Mutations in an antibody Fv against ribosome-binding factor A

Target, Helicobacter pylori ribosome-binding factor A: MNAHKERLESNLLELLQEALASLNDGELNSLSVTKVECSKGKHHAYVFVLSSDHKILSKLKKAEGLIRQFVLQASGWFKCPKLSFVLDNSLEKQLRLDAIFNEIAKGKGND

Starting Fv: VH: QVQLLQSGAELVRPGSSVKISCKASGYTLTNYYLHWVKQRPGQGLEWIGQIYPGSGKAHYNGNFRDKATLTADKSSSTAYMHLSSLTSEDSAVYFCARLTVTKGKAAYWGQGTLVTVSA VL: DIQMTQSPASLSVSVGETVTITCRASENIDDELIWYQQKQGKSPQLLVYAADKLADGVPSRFSGSGSGTQYSLKINSLQSEDFGSYYCQHHLFEDYTFGAGTKLEIK

Predicted structure:
């Protein structure tokens, strides 16, 4: 199951990245998909996008139909999972850690 | 009208390589997965792999990971399969196919390319 | 990988008979199953998709059924043009595995 699930998730990630790139919306067509987590085969997927702007979630939800149609057309699948878009804040966490380390380095005498 | 036109039959020696082409017309090659399928004489169908020509990313059946390489050229609307280190086991008809199956639509198959590996 | 076990491997029947071909998957494939017909020297042609939906132009004497791990293709009142080979294929998890095929021959 894990190898099959990982293959589906990898292929869906690629298709979603292309689907977003095909949109006419400049905020959506520049998003990076960082992770896809499928549940129960093709019934549902969490789609992680690299952003800190919660406003893009509502735009993605409104575009879900077009995104899913792109996936169906490109893949030939009989169904596309329902998509729940989630912000990936790993970049924000990395930047926060870098800022903390920079402050520690400054306090220790600017190595 | 969607068509997949493959290159002609190949007669090759063991140990050599071959590159089969699949030219797409009637649709935009970069928007759909393209699949490759092997059929040895008198045998069944065996899935080789798929490519998404829009990204160039390919996935392979494990049995073919060291045998086949899939590529695509969007400017010529042509996909390719390269087969390496040929043996008699590679003698077969090879199909390209768009296996996009949606309600009311048919799958599209190329006409097949016969590869014969002979000493 | 998901294995597909197709049976029978061959079948010798007469025109007018009813034929059933089966395909079993090693795991639940959630109706992601396709049936193809291939006549000698030709490319495969789509018969059934999503386990039970007929492709456009396919005669109603063909029907697909099943769910989970067990699927069937039925041909009612066999016609002379129905002889050839039949293959199942699943599309679940991007695996695209074919069954071994069933050769349908005239008796």
């Amino acid at each position: 199951m894990n190898a099959h699930k990982e293959r589906l998730e990898s292929n869906l990630l690629e298709l979603l990245q292309e689907a977003l790139a095909s949109l006419n919306d400049g905020e959506l067509n520049s998003l990076s998909v960082t992770k896809v987590e499928c549940s129960k085969g093709k019934h549902h997927a969490y789609v992680f996008v690299l952003s800190s702007d919660h406003k893009i979630l509502s735009k993605l939800k409104k575009a879900e139909g077009l995104i899913r149609q792109f996936v169906l057309q490109a893949s030939g699948w009989f169904k596309c999972p329902k998509l729940s878009f989630v912000l990936d804040n790993s970049l924000e966490k990395q930047l926060r850690l870098d800022a903390i380390f920079n402050e520690i380095a400054k306090g220790k005498g600017n190595d | 009208q969607v068509q997949l036109l493959q290159s002609g039959a190949e007669l090759v020696r063991p140990g050599s390589s071959v590159k089969i082409s699949c030219k797409a017309s009637g649709y935009t090659l970069t928007n759909y997965y393209l699949h490759w399928v092997k059929q040895r004489p008198g045998q069944g169908l065996e899935w080789i792999g798929q490519i998404y020509p829009g990204s160039g990313k390919a996935h392979y059946n494990g049995n073919f990971r060291d045998k086949a390489t899939l590529t695509a050229d969007k400017s010529s609307s042509t996909a390719y399969m390269h087969l390496s280190s040929l043996t008699s086991e590679d003698s077969a008809v090879y199909f390209c196919a768009r296996l996009t199956v949606t309600k009311g639509k048919a799958a599209y198959w190329g006409q097949g390319t016969l590869v014969t590996v002979s000493a | 990988d998901i294995q597909m076990t197709q049976s029978p491997a061959s079948l010798s029947v007469s025109v007018g008979e009813t034929v059933t071909i089966t395909c079993r998957a090693s795991e639940n494939i959630d109706d992601e199953l396709i049936w193809y017909q291939q006549k000698q020297g030709k490319s495969p042609q789509l018969l059934v998709y999503a386990a039970d939906k007929l492709a456009d132009g396919v005669p109603s004497r063909f029907s697909g059924s099943g769910s989970g791990t067990q699927y069937s293709l039925k041909i009612n009142s066999l016609q002379s043009e129905d002889f050839g080979s039949y293959y199942c294929q699943h599309h679940l998890f991007e695996d695209y595995t074919f069954g071994a095929g069933t050769k349908l021959e005239i008796k």

The site combines helical target residues within H4–E18 and Q69–S75 with loops at K40–K42 and G76–K79. It offers hydrophobic side chains, including L8, L15, W77 and F78, among charged ones. Antibody numbering is sequential along each chain. All structures and binding effects here are computed, and none is measured.

1. Heavy-chain Y33L + light-chain A50I replaces a tyrosine that contacts target L15, A74 and S75 and an alanine against target F78. Predicted affinity decreases relative to the starting Fv, which remains the working design. No reliable binding geometry emerges, so contacts cannot explain the result.

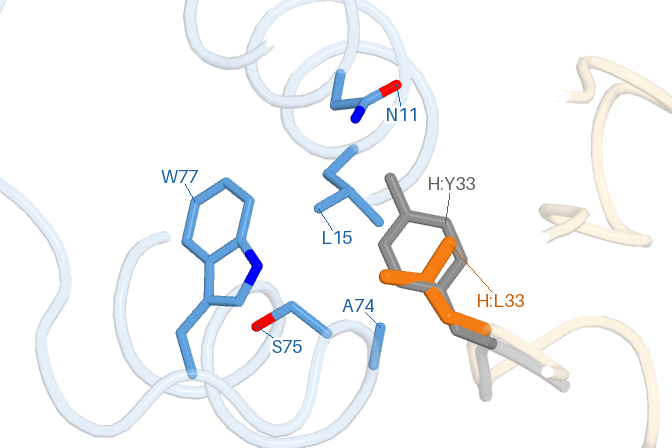
Heavy-chain Y33L near target L15, A74 and S75, with the old side chain gray, the new one orange and target residues blue. Throughout, dashed lines are the polar contacts of just the one model drawn; the text counts only contacts that most of the models share.

2. Heavy-chain Y32L + light-chain F93I removes a tyrosine hydrogen-bonded to target Q73 and a phenylalanine resting on target H4 and L8. Predicted affinity decreases. The modelled complex is too uncertain to show whether either lost ring is responsible.

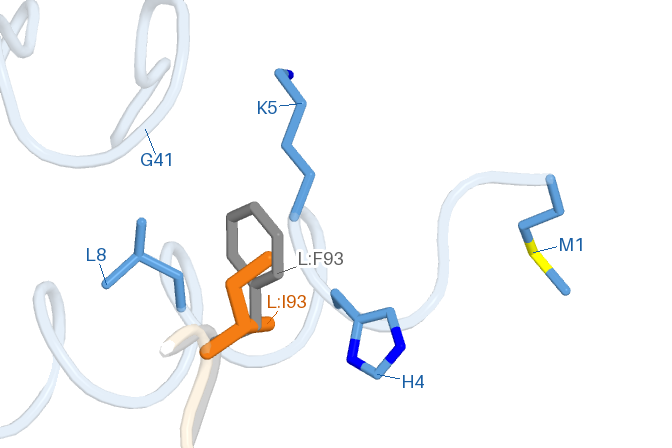
Light-chain F93I beside target H4, K5 and L8.

3. Light-chain D30Y + E32Y replaces acids that form salt bridges with target K79 and K42, respectively; the glutamate also touches target F78. The variant's predicted affinity decreases. Its placement is unresolved, but removing negative charge beside lysines is a plausible cost.

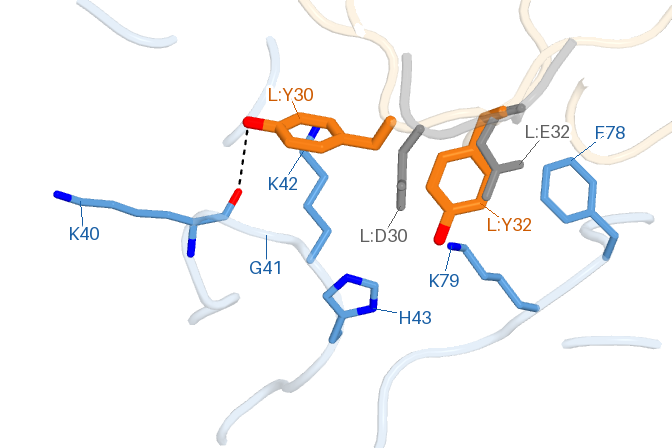
Light-chain D30Y + E32Y with target K42, F78 and K79.

4. Heavy-chain V101L + light-chain Y49H alters residues that both lie against target F78. Predicted affinity decreases, and the model gives no dependable structure. A larger aliphatic group or a smaller, more polar ring may fit that phenylalanine less well.

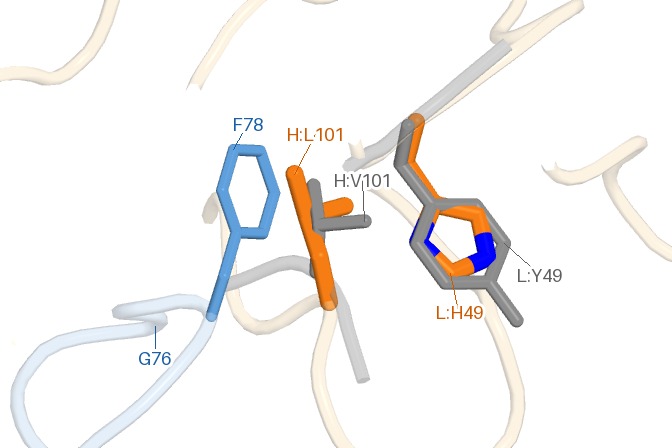
Heavy-chain V101L + light-chain Y49H around target G76 and F78.

5. Heavy-chain Y32D + light-chain D30Y changes the hydrogen-bond partner of target Q73 and the salt-bridge partner of target K79. The result is a decrease in predicted affinity. The new contacts are uncertain, leaving the cause open.

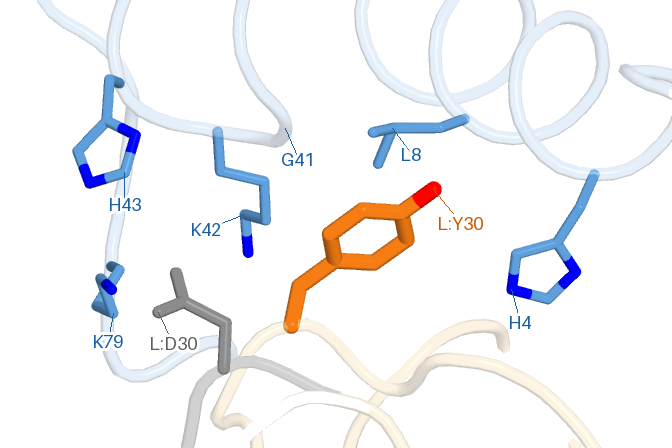
Light-chain D30Y near target K42, H43 and K79.

6. Heavy-chain G54I + light-chain F93L replaces a glycine with no persistent target contact and the phenylalanine on target H4 and L8. Predicted affinity increases sharply, and both mutations enter the working design. Heavy-chain I54 reaches target E18, while light-chain L93 keeps the phenylalanine's partners. Heavy-chain Y52 gains contact with target L15 and A74, although heavy-chain Y32 loses its hydrogen bond to target Q73. Better packing along the helices probably contributes, but neither mutation is tested alone.

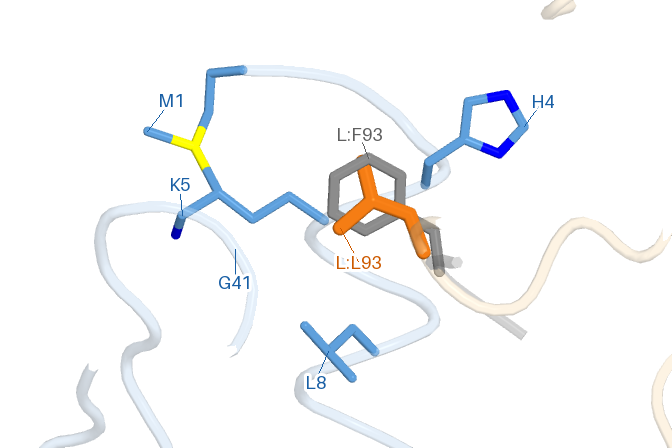
Light-chain F93L beside target H4, K5 and L8.

7. Heavy-chain L99P + light-chain L92S replaces two leucines, the first without a stable target contact and the second grazing target K42 and W77. Predicted affinity increases, and both mutations are kept. Heavy-chain P99 meets target G76, while light-chain S92 remains in marginal contact. Light-chain E32 and H91 gain hydrogen bonds to target W77 and the G76 backbone, respectively. The smaller residues may let this target loop settle closer, offsetting the lost salt bridge between light-chain D30 and target K79.

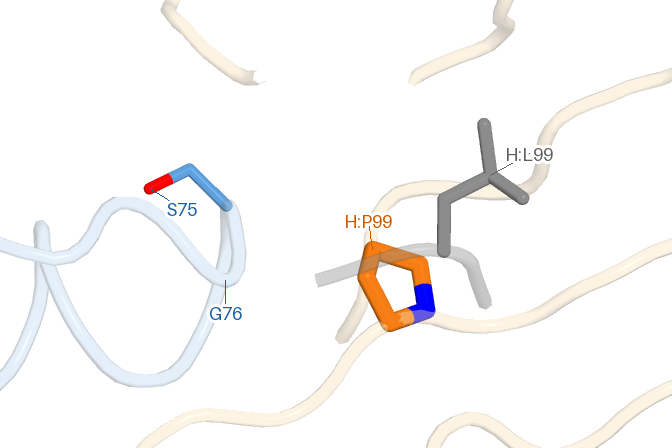
Heavy-chain L99P next to target S75 and G76.

8. Heavy-chain Y52P + light-chain I34F changes a tyrosine spanning target E14, L15, E18 and A74 and an isoleucine on target F78. Predicted affinity decreases sharply against the working design. Light-chain F34 still touches target F78, but heavy-chain P52 makes no lasting contact. Losing the tyrosine's broad surface is a likely cause, and proline may also distort the loop.

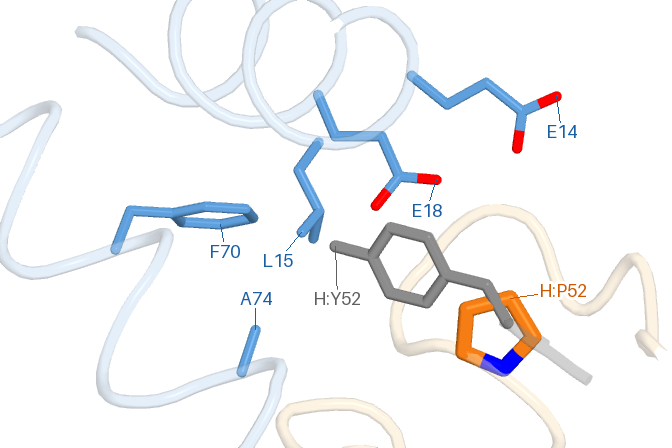
Heavy-chain Y52P with target E14, L15, E18 and A74.

9. Heavy-chain Y32V + light-chain E94W replaces the tyrosine on target Q73 and a glutamate that now lies along target H4, R7 and L8 and pairs with K42. Predicted affinity decreases. Heavy-chain V32 only brushes the target. Light-chain W94 keeps the packing but loses the salt bridge and a backbone hydrogen bond to target R7, suggesting that bulk does not replace these polar interactions.

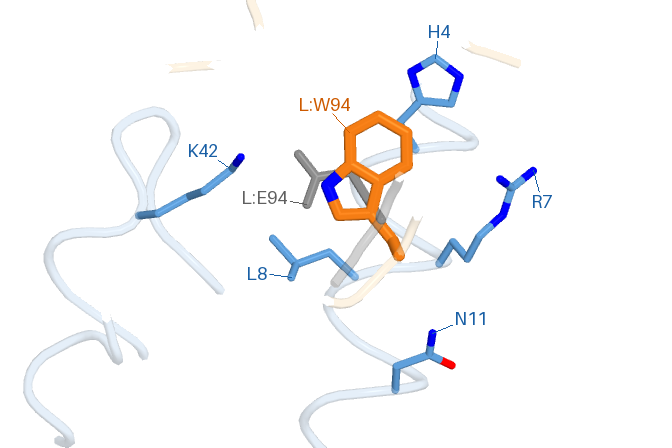
Light-chain E94W among target H4, R7, L8 and K42.

10. Heavy-chain Y52W + light-chain L93M exchanges the tyrosine on target E14, L15, E18 and A74 and a leucine now seated against target L8, L12, L15 and W77. Here predicted affinity decreases. The tryptophan keeps the same partners, while the methionine trades target L15 for P81. Light-chain E32 also loses its hydrogen bond to target W77, so a poorer fit around that residue may contribute.

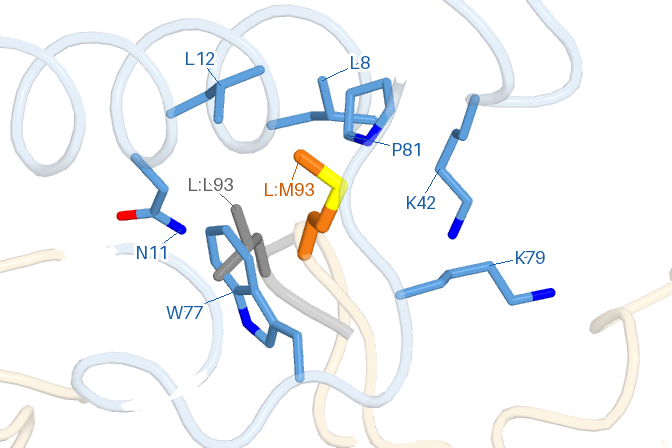
Light-chain L93M near target L8, L12, W77 and P81.

11. Heavy-chain Y33S + light-chain A50L changes the tyrosine lying on target L15 and S75 and the alanine on target F78. A large decrease in predicted affinity follows. Heavy-chain S33 hydrogen-bonds to the target backbone at A74 and S75 but loses the ring's packing, while light-chain L50 stays against target F78. The added polar contacts seem a poor substitute for the ring, though crowding by the leucine is also possible.

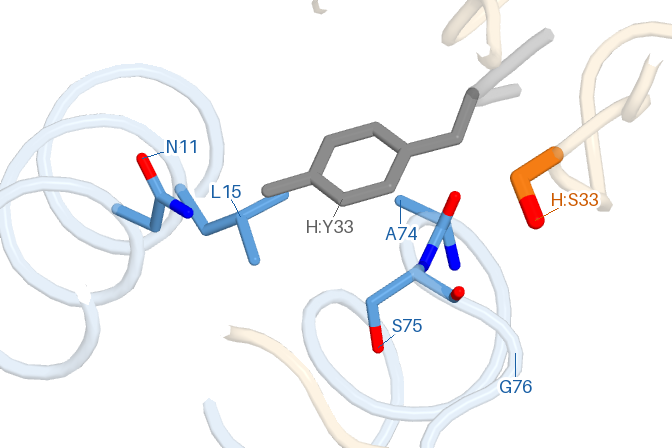
Heavy-chain Y33S beside target L15, A74 and S75.

12. Light-chain S92T + L93I alters the serine skimming target K42 and W77 and the leucine on target L8, L12, L15 and W77. Predicted affinity decreases. Both positions keep their partners, the isoleucine adds packing with target N11, and light-chain E32 loses packing with target K42. These small shifts do not clearly explain the outcome.

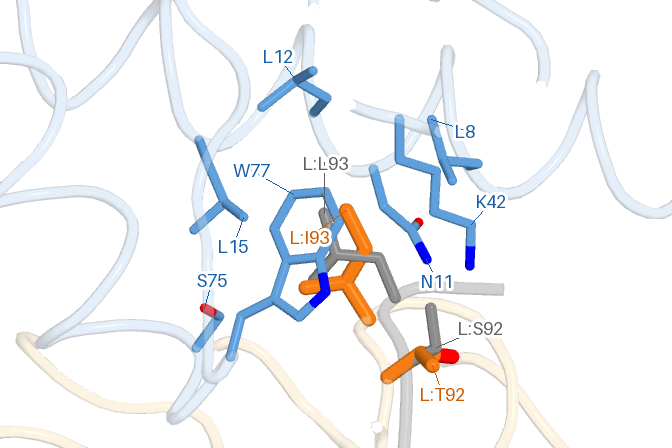
Light-chain S92T + L93I with target L8, N11, L12, L15, K42 and W77.

13. Light-chain L33M + E94V replaces a leucine at the edge of target F78 and the glutamate paired with target K42. Predicted affinity decreases for this pair. The methionine remains peripheral, and the valine still lies along target H4, R7 and L8. As in variant 9, the salt bridge and the backbone hydrogen bond to target R7 disappear, which is the likelier cost.

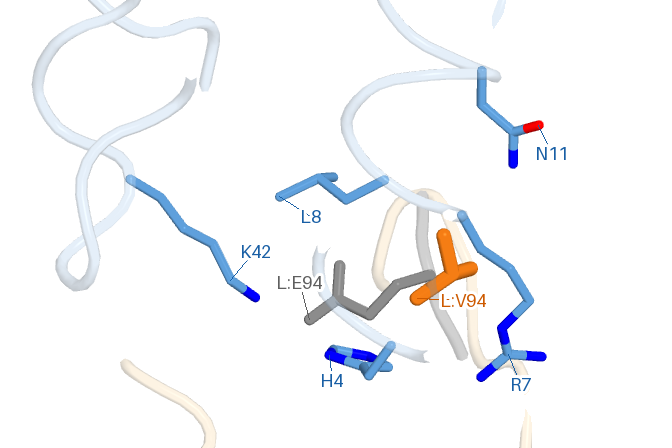
Light-chain E94V near target H4, R7, L8 and K42.

14. Heavy-chain Y52N + light-chain E94L removes the ring covering target E14, L15, E18 and A74 and the acid facing target K42. Predicted affinity decreases steeply. No trustworthy complex is obtained, but losing both aromatic packing and charge pairing would fit the earlier variants at these positions.

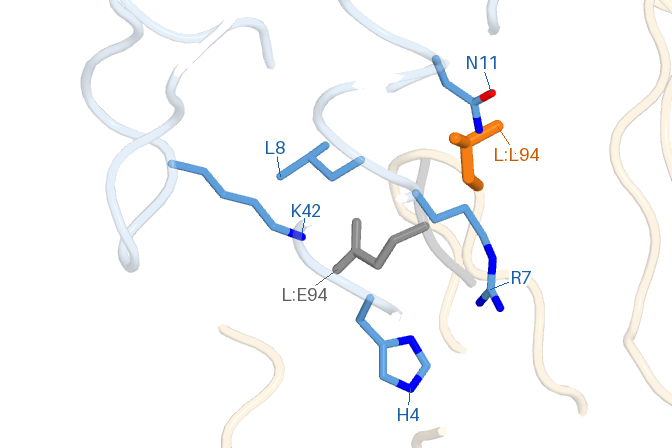
Light-chain E94L, overlaid on the working design's pose, with target H4, R7, L8 and K42.

15. Heavy-chain S55V + K57S changes residues that both touch target E14, the serine also through a hydrogen bond. Predicted affinity increases, and both mutations are retained. Heavy-chain V55 rests against target E14 and E18, while heavy-chain S57 takes over the hydrogen bond to E14. The pair appears to extend packing while preserving a polar partner for the glutamate.

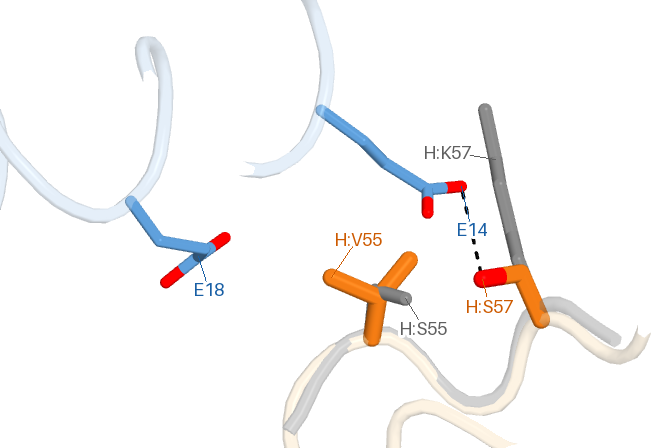
Heavy-chain S55V + K57S beside target E14 and E18.

Variant 15 is the best design overall, with a confidently modelled interface and much higher predicted affinity than the starting Fv. It carries heavy-chain G54I + S55V + K57S + L99P and light-chain L92S + F93L.

Final Fv: VH: QVQLLQSGAELVRPGSSVKISCKASGYTLTNYYLHWVKQRPGQGLEWIGQIYPIVGSAHYNGNFRDKATLTADKSSSTAYMHLSSLTSEDSAVYFCARPTVTKGKAAYWGQGTLVTVSA VL: DIQMTQSPASLSVSVGETVTITCRASENIDDELIWYQQKQGKSPQLLVYAADKLADGVPSRFSGSGSGTQYSLKINSLQSEDFGSYYCQHHSLEDYTFGAGTKLEIK

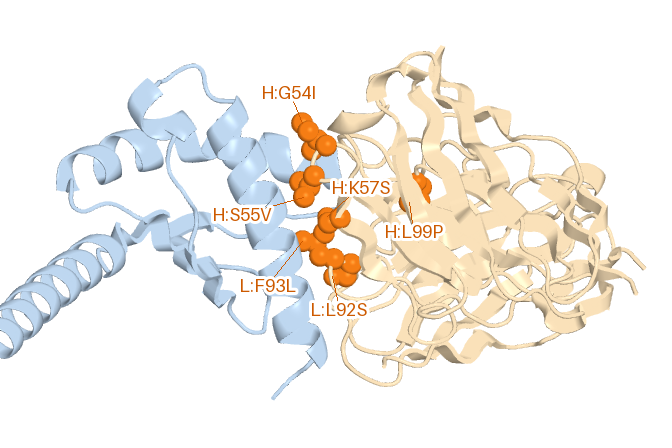
The final complex, with the target pale blue, the Fv pale orange and side chains that differ from the start as orange spheres.

Because every variant pairs two mutations, preferences at single positions are inferences. On the target helices, the predictions favor tyrosines at heavy-chain 33 and 52 around target L15 and A74. They also favor branched aliphatic residues at heavy-chain 54 and 55 along target E14 and E18, with a small hydrogen-bond donor at heavy-chain 57. Leucine at light-chain 93 suits the hydrophobic patch of target L8, L12, L15 and W77.

At the target loops, the predictions favor glutamates at light-chain 32 and 94 to pair with target K42, and proline at heavy-chain 99 together with serine at light-chain 92. Light-chain I34, Y49 and A50 supply a largely nonpolar surface for target F78. The computed results argue against replacing the two central tyrosines, neutralizing those glutamates, enlarging the residues around target F78, or treating isoleucine and methionine as equivalents of light-chain L93.